The surface that this nanobody covered on the Mth938-like domain-containing protein from Methylophaga ran from the target's N-terminal segment, along an exposed strand, to a helix near its C-terminus with acidic residues at the end. Every structure and binding outcome below came from a computer model, and none was measured in the laboratory.

Target sequence: MKLSEEAVFEFNQIHSYDEQSVTVRQKNTQILKSYDLGFVLTPNQIIENIDVTNIQNLSADTLSALKALAPEVIIFATEAGLSFPLINMAKYFNEQGIGTEFMTLSSACHTYNLLLAEERSVVLLISP

Starting nanobody: QVQLQESGGGLVQPGGSLRLSCAASGDSFRLVVTGWYRQAPGHQRELVAVKKYSGRTEYTESVKGRFTISRDNARKMVYLQMNSLKPEDTAVYYCNARVLFGSKGYLDLYNYWGQGTQVTVSS

Residues are numbered sequentially along each chain, without an antibody numbering scheme. At the start, the binder's CDR3 lay along the target's strand around H15 and reached the helix, CDR1 and CDR2 gathered near target A117 and E118, and the framework touched the N-terminal segment. Each step mutated the running best and was compared with it.

## Step 1: L109I

With L109I in CDR3, the nanobody was predicted to bind better. The leucine had packed against target F9, F11 and A117. Isoleucine kept F9, A117 and the backbone hydrogen bond to target Q13, but exchanged F11 for N113 on the helix. It branches closer to the backbone, which may suit this hydrophobic spot beside the strand. Although binder G105 lost its backbone bond to target Y17, the variant became the running best.

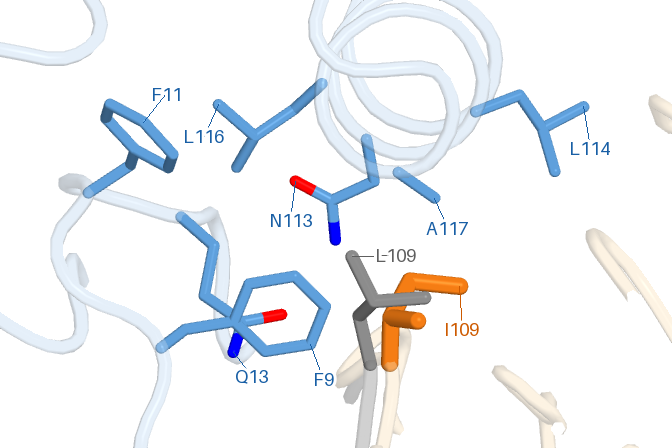
L109I beside target F9, F11, N113 and A117, with the old side chain in gray, the new one in orange and target residues in blue. In every panel, a dashed line is a polar contact in that particular model; a bond that most other predictions lack is treated as absent in the text.

## Step 2: I109Y + Y112R

I109Y + Y112R, both in CDR3, was expected to be a far weaker binder. The model found no reliable placement, so there were no new contacts to read. A tyrosine ring might crowd the space between target F9 and A117, while arginine removed the ring that had rested on target S4 and E6. This step could not separate the two effects, and both mutations were dropped.

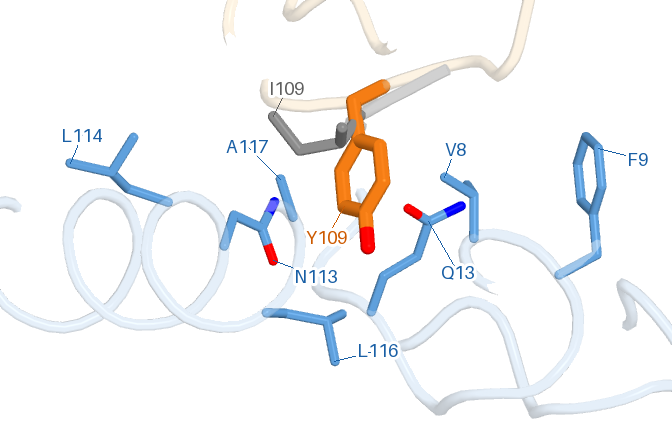
I109Y among target F9, Q13, N113 and A117.

## Step 3: E58K

E58K in CDR2 was expected to hurt binding. Neither side chain made lasting contact with the target. Elsewhere, binder K52 and S54 gained hydrogen bonds to target E118, and V32 replaced V33 against target A117. These changes did not explain the outcome, and glutamate stayed.

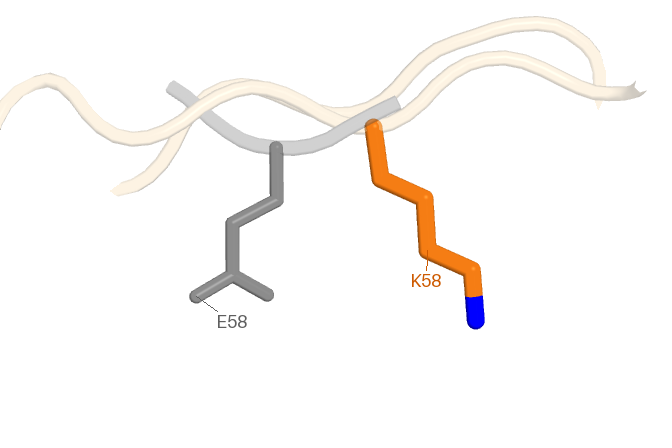
E58K, with no target residue near enough to be drawn.

## Step 4: Y112R

On its own, Y112R was predicted to bind worse and was not kept. Tyrosine had lain against target S4 and E6, whereas arginine found no stable partner despite the nearby glutamates. The binder shifted, and its N111 lost contact with target F9. A flat ring probably rested on this segment more easily than a flexible charged chain. The setback was smaller than in step 2, suggesting that I109Y had added harm there.

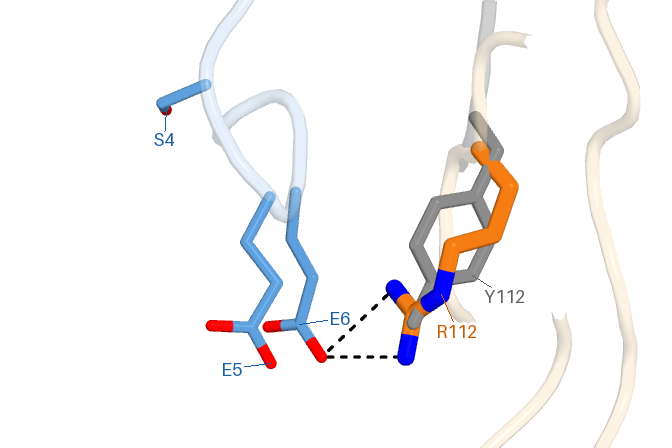
Y112R near target S4, E5 and E6.

## Step 5: Y106D + N111V

The CDR3 pair Y106D + N111V was expected to help. Y106 had packed on target H15 and S16, while aspartate only grazed H15. V111 kept the packing on target A7 and F9 but lost the backbone hydrogen bond that asparagine had made to A7. Binder L100 also reached target L114, and S54 bonded to target E118. A small nonpolar side chain plausibly suited the alanine and phenylalanine, though neither mutation was tested alone. Both entered the running best.

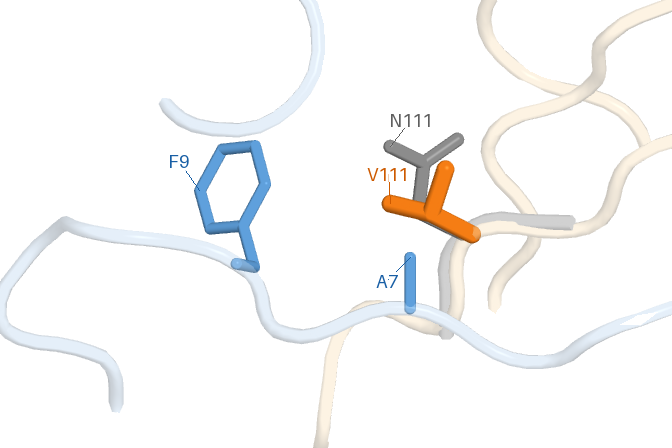
N111V beside target A7 and F9.

## Step 6: E58K

In this new background, E58K was predicted to bind about as well as the running best. The position again sat clear of the target with either side chain. Its earlier penalty did not recur, but the charge reversal offered no gain, so it was left out.

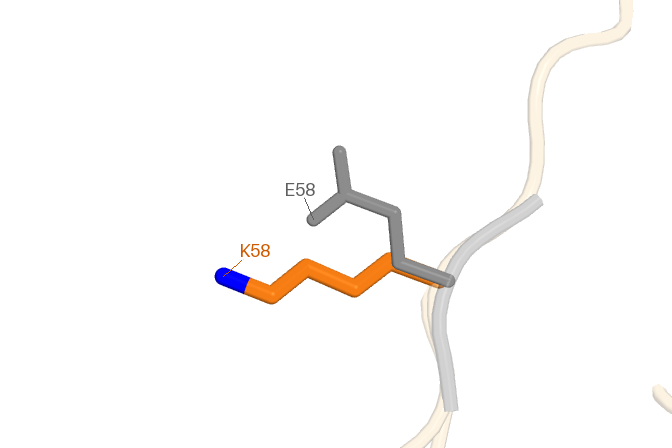
E58K, with no target residue within drawing range.

## Step 7: Y53R + R56Q

Two CDR2 mutations, Y53R + R56Q, gave what was expected to be a stronger binder. Y53 had packed on target L114 and E118, with a backbone hydrogen bond to the latter, yet arginine merely brushed E118. Position 56 had no lasting target contact before or after. In CDR3, I109 moved from target F9 to V8. A positive charge near the acidic helix end might have helped, but no salt bridge appeared at position 53, and the contacts left the gain largely unexplained. Both mutations were carried forward.

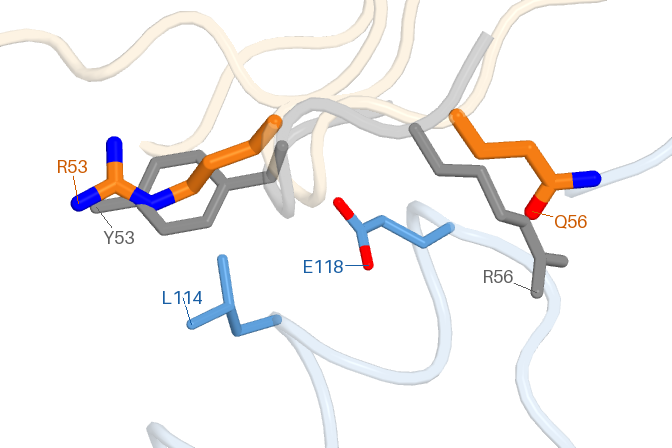
Y53R + R56Q, with target L114 and E118.

## Step 8: V32T + R53K

V32T + R53K was predicted to bind far worse. In CDR1, valine had packed on target L114 and A117. Threonine kept A117 and hydrogen-bonded to its backbone, but lost L114. Lysine, like arginine, hardly reached target E118. The binder shifted, and its K52 and S54 lost their bonds to E118 as K52 turned to a salt bridge with target E119. The new polar contacts apparently did not make up for the old grip on the helix, and the pair was discarded.

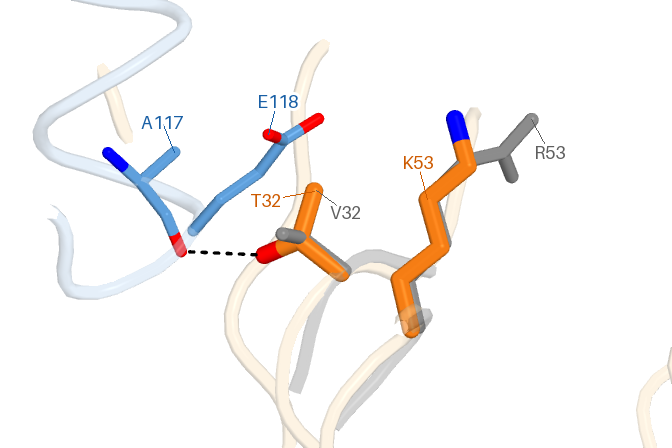
V32T + R53K near target A117 and E118, with the old binder laid onto the new pose.

## Step 9: R98M + I109Y

Combining R98M + I109Y in CDR3 was expected to hurt greatly. No dependable binding arrangement emerged. R98 had formed a salt bridge with target E119 and a hydrogen bond to the backbone of target A117, which a methionine side chain cannot reproduce. Tyrosine again put a large ring where isoleucine had fitted. Either could have been responsible, and neither was kept.

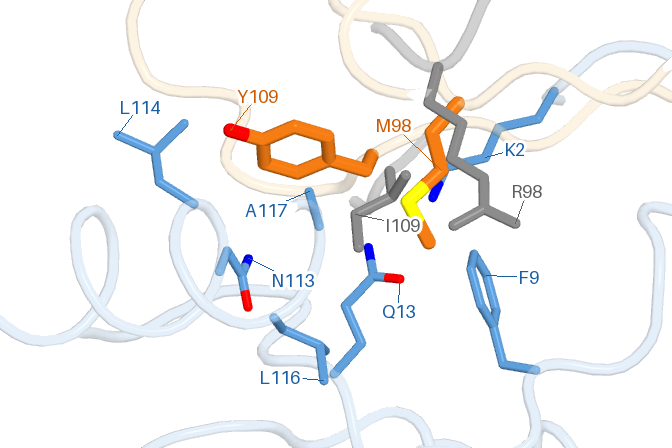
R98M + I109Y, with target F9, Q13, N113, L116 and A117.

## Step 10: R53L + L107F

The variant R53L + L107F was expected to be a much weaker binder and was set aside. Position 53 still only skimmed target E118, now without a charge. L107 had nestled among target I14, Y17, C109 and H110. Phenylalanine kept the backbone bonds to target H15 and N113 but no longer touched C109, so the ring may have been too broad to seat fully. The binder moved, with I109 returning from target V8 to F9. The share due to each mutation remained unknown.

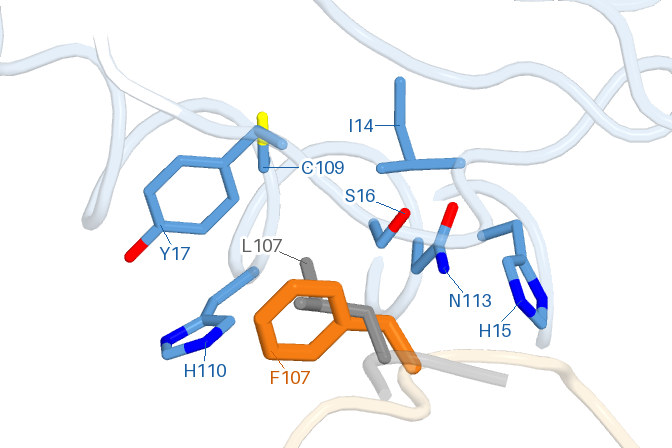
L107F among target I14, Y17, C109 and H110.

## Step 11: R98E + V111L

With R98E + V111L, the design was predicted to bind much worse. The model could not place it with confidence. Glutamate put a negative charge where arginine had paired with target E119, making repulsion a likely contributor. Leucine also enlarged a side chain that, in the running best, only lightly touched target E5 and V8. The running best was unchanged.

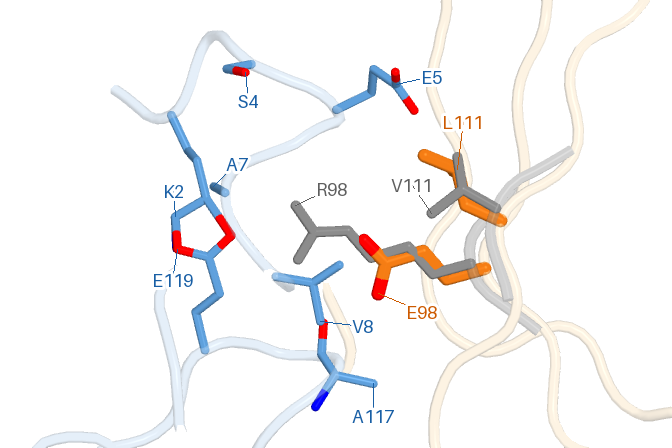
R98E + V111L near target E5, V8, A117 and E119, with the variant laid onto the earlier design's pose.

## Step 12: G102D + V111I

G102D + V111I, both in CDR3, was expected to hurt. Glycine's backbone had hydrogen-bonded to target H110, and aspartate lost that contact, perhaps because the loop needed glycine's flexibility. I111 packed on target A7 and F9 and formed a backbone bond to A7, a closer engagement than valine's. However, the binder shifted, pulling K104 off target Y17 and I109 off target V8. The pair was not adopted.

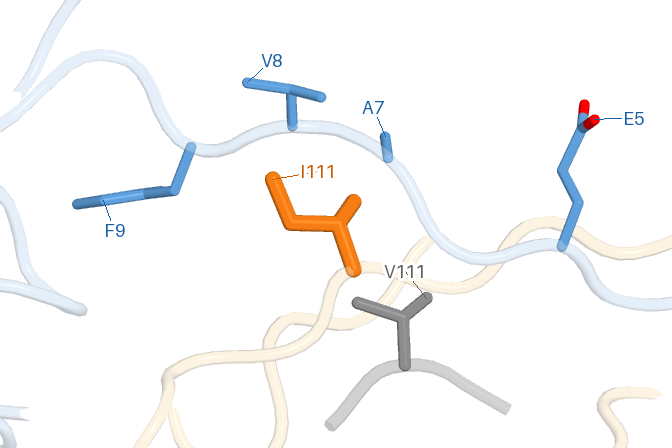
V111I near target E5, A7, V8 and F9.

## Step 13: R53Y + V111D

R53Y + V111D was predicted to bind far worse. The restored tyrosine regained its backbone bond to target E118, and D111 packed on target A7 and bonded to its backbone. The binder slid, and I109 again traded target V8 for F9. Aspartate may have been unwelcome beside nonpolar residues and the acidic target E5, but the step also undid part of step 7, so the cause was ambiguous. Neither mutation was retained.

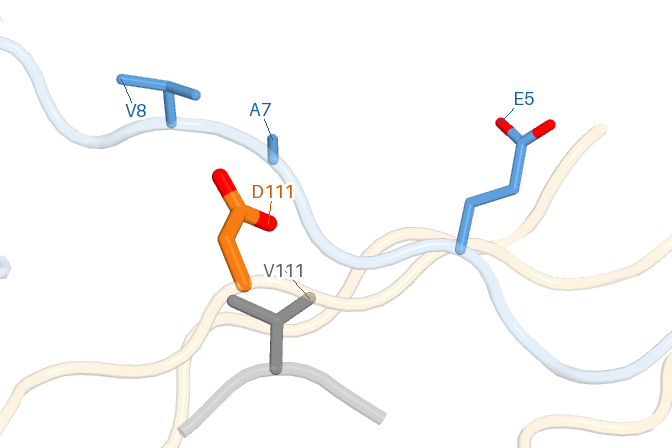
V111D beside target E5, A7 and V8.

## Step 14: V33G + L107P

A far weaker binder was expected from V33G + L107P, which was rejected. The model settled on no trustworthy complex. Glycine removed the CDR1 side chain that had packed on target E118. Proline lacks a backbone NH and restricts the chain, probably a poor match for a position whose backbone paired with target H15.

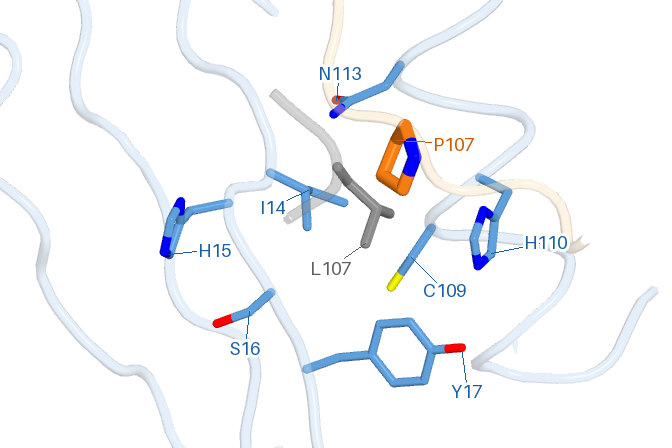
L107P among target I14, H15, Y17 and H110, with the variant laid onto the earlier design's pose.

## Step 15: L107I

The single mutation L107I was predicted to bind worse. Isoleucine retained all of leucine's partners, including target I14, Y17, C109 and H110. The binder nevertheless shifted, and L100, K104 and I109 lost their packing on target N113, Y17 and V8, respectively. Branching next to the backbone may have let the side chain fit only by displacing the surrounding loop. Leucine stayed.

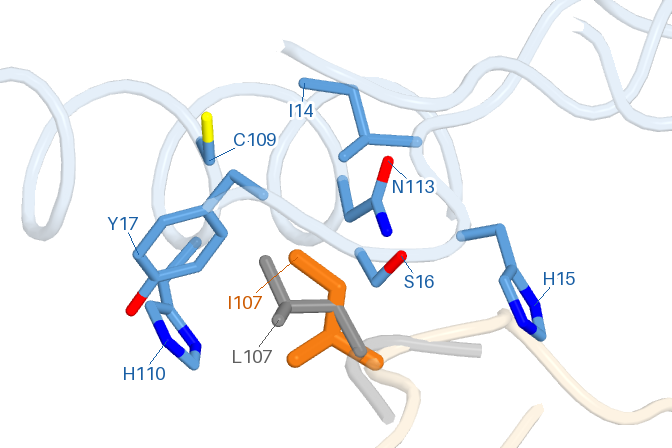
L107I among target I14, Y17, C109 and H110.

## Step 16: I109L

Reversing the first mutation with I109L was expected to hurt severely. Isoleucine had packed on target V8, Q13, L116 and A117. Leucine kept A117 and the backbone bond to Q13, but otherwise packed only on target F9. The binder moved, bringing its Y110 and Y112 against target E6 and S4. Since the two side chains are isomers, this result and step 1 pointed to shape as the deciding property, and isoleucine remained.

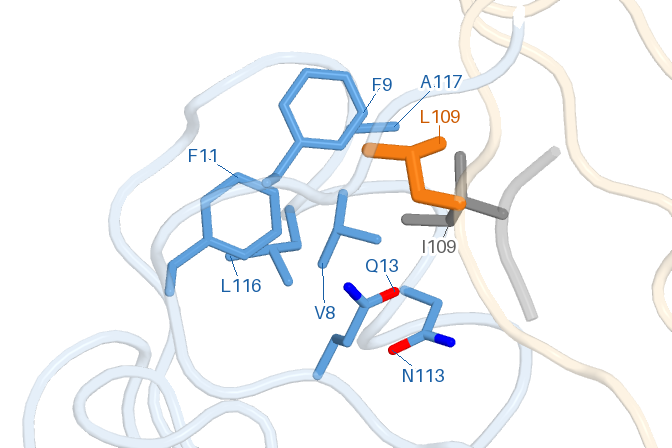
I109L among target V8, F9, Q13, L116 and A117.

## Step 17: K104M + L107P

The CDR3 variant K104M + L107P was predicted to bind much worse. Lysine had packed on target Y17, while methionine found no steady partner. Proline still touched target I14, Y17 and H110, but lost C109 and the backbone pairing with H15, as its missing NH would suggest. The binder shifted as well, and S54 lost its bond to target E118. Both mutations were dropped, with their separate costs unresolved.

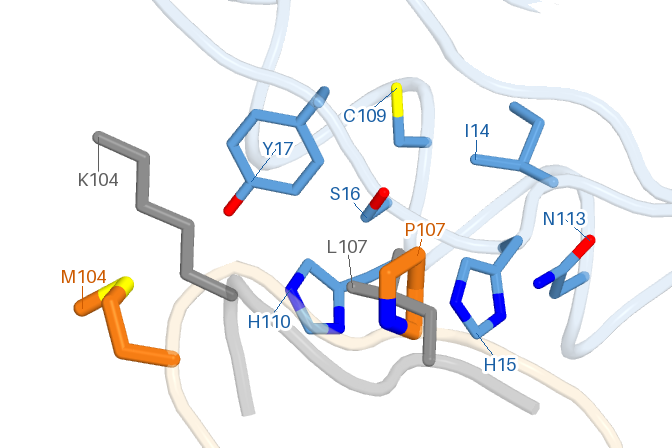
K104M + L107P, with target I14, H15, Y17, C109 and H110.

## Step 18: R98I + V111Y

R98I + V111Y was expected to be a far weaker binder. Isoleucine made only glancing contact with target A117, giving up arginine's hydrogen bond there and its salt bridge to target E119. Y111 packed on target A7 and F9, and in the shifted complex I109 moved from target V8 to F9. The added ring seemingly could not compensate for the lost polar anchor, or may itself have displaced the loop. The pair was not kept.

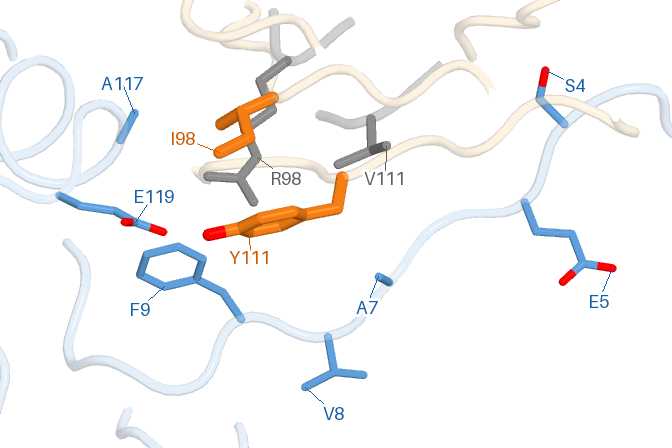
R98I + V111Y near target A7, F9, A117 and E119.

## The final design

The best design overall came from step 7 and carried Y53R + R56Q + Y106D + L109I + N111V. It was predicted to bind far better than the starting nanobody, with a confidently modelled interface.

Final nanobody: QVQLQESGGGLVQPGGSLRLSCAASGDSFRLVVTGWYRQAPGHQRELVAVKKRSGQTEYTESVKGRFTISRDNARKMVYLQMNSLKPEDTAVYYCNARVLFGSKGDLDIYVYWGQGTQVTVSS

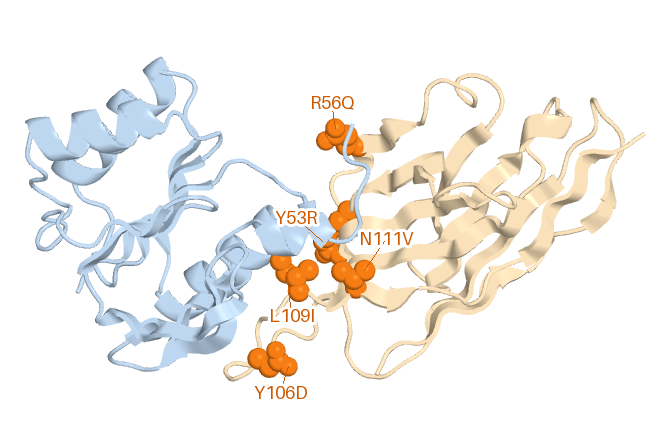
The whole final complex, with the target in pale blue, the binder in pale orange and side chains that differ from the start as orange spheres.

## What the predictions favored

The clearest preferences lay in CDR3. The predictions favored leucine at binder position 107, against target I14, Y17, C109 and H110, and isoleucine at 109, against target V8, L116 and A117. Both also hydrogen-bonded through their backbones to the target's strand, and even swapping either for its isomer was expected to hurt. Between them, binder D108 formed a salt bridge with target R25, though it was never varied.

At the helix end, the favored design used binder R98 to reach target E119 and the backbone of A117. Every replacement was predicted to bind far worse, although always alongside another mutation. Binder V32, V33 and L100 supplied nonpolar packing on the helix, while K52 and S54 held target E118. Valine at 111 and arginine at 53 belonged to the best combination without being shown to help individually, and tyrosine was preferred to arginine at 112.

The predictions argued against aromatic rings at binder positions 107 and 109, proline at 107 and loss of the positive charge at 98, all on evidence from paired mutations. They also argued against gaining a local contact at the cost of moving the binder, since many variants expected to be weaker had shifted and lost the packing of position 109 on target V8.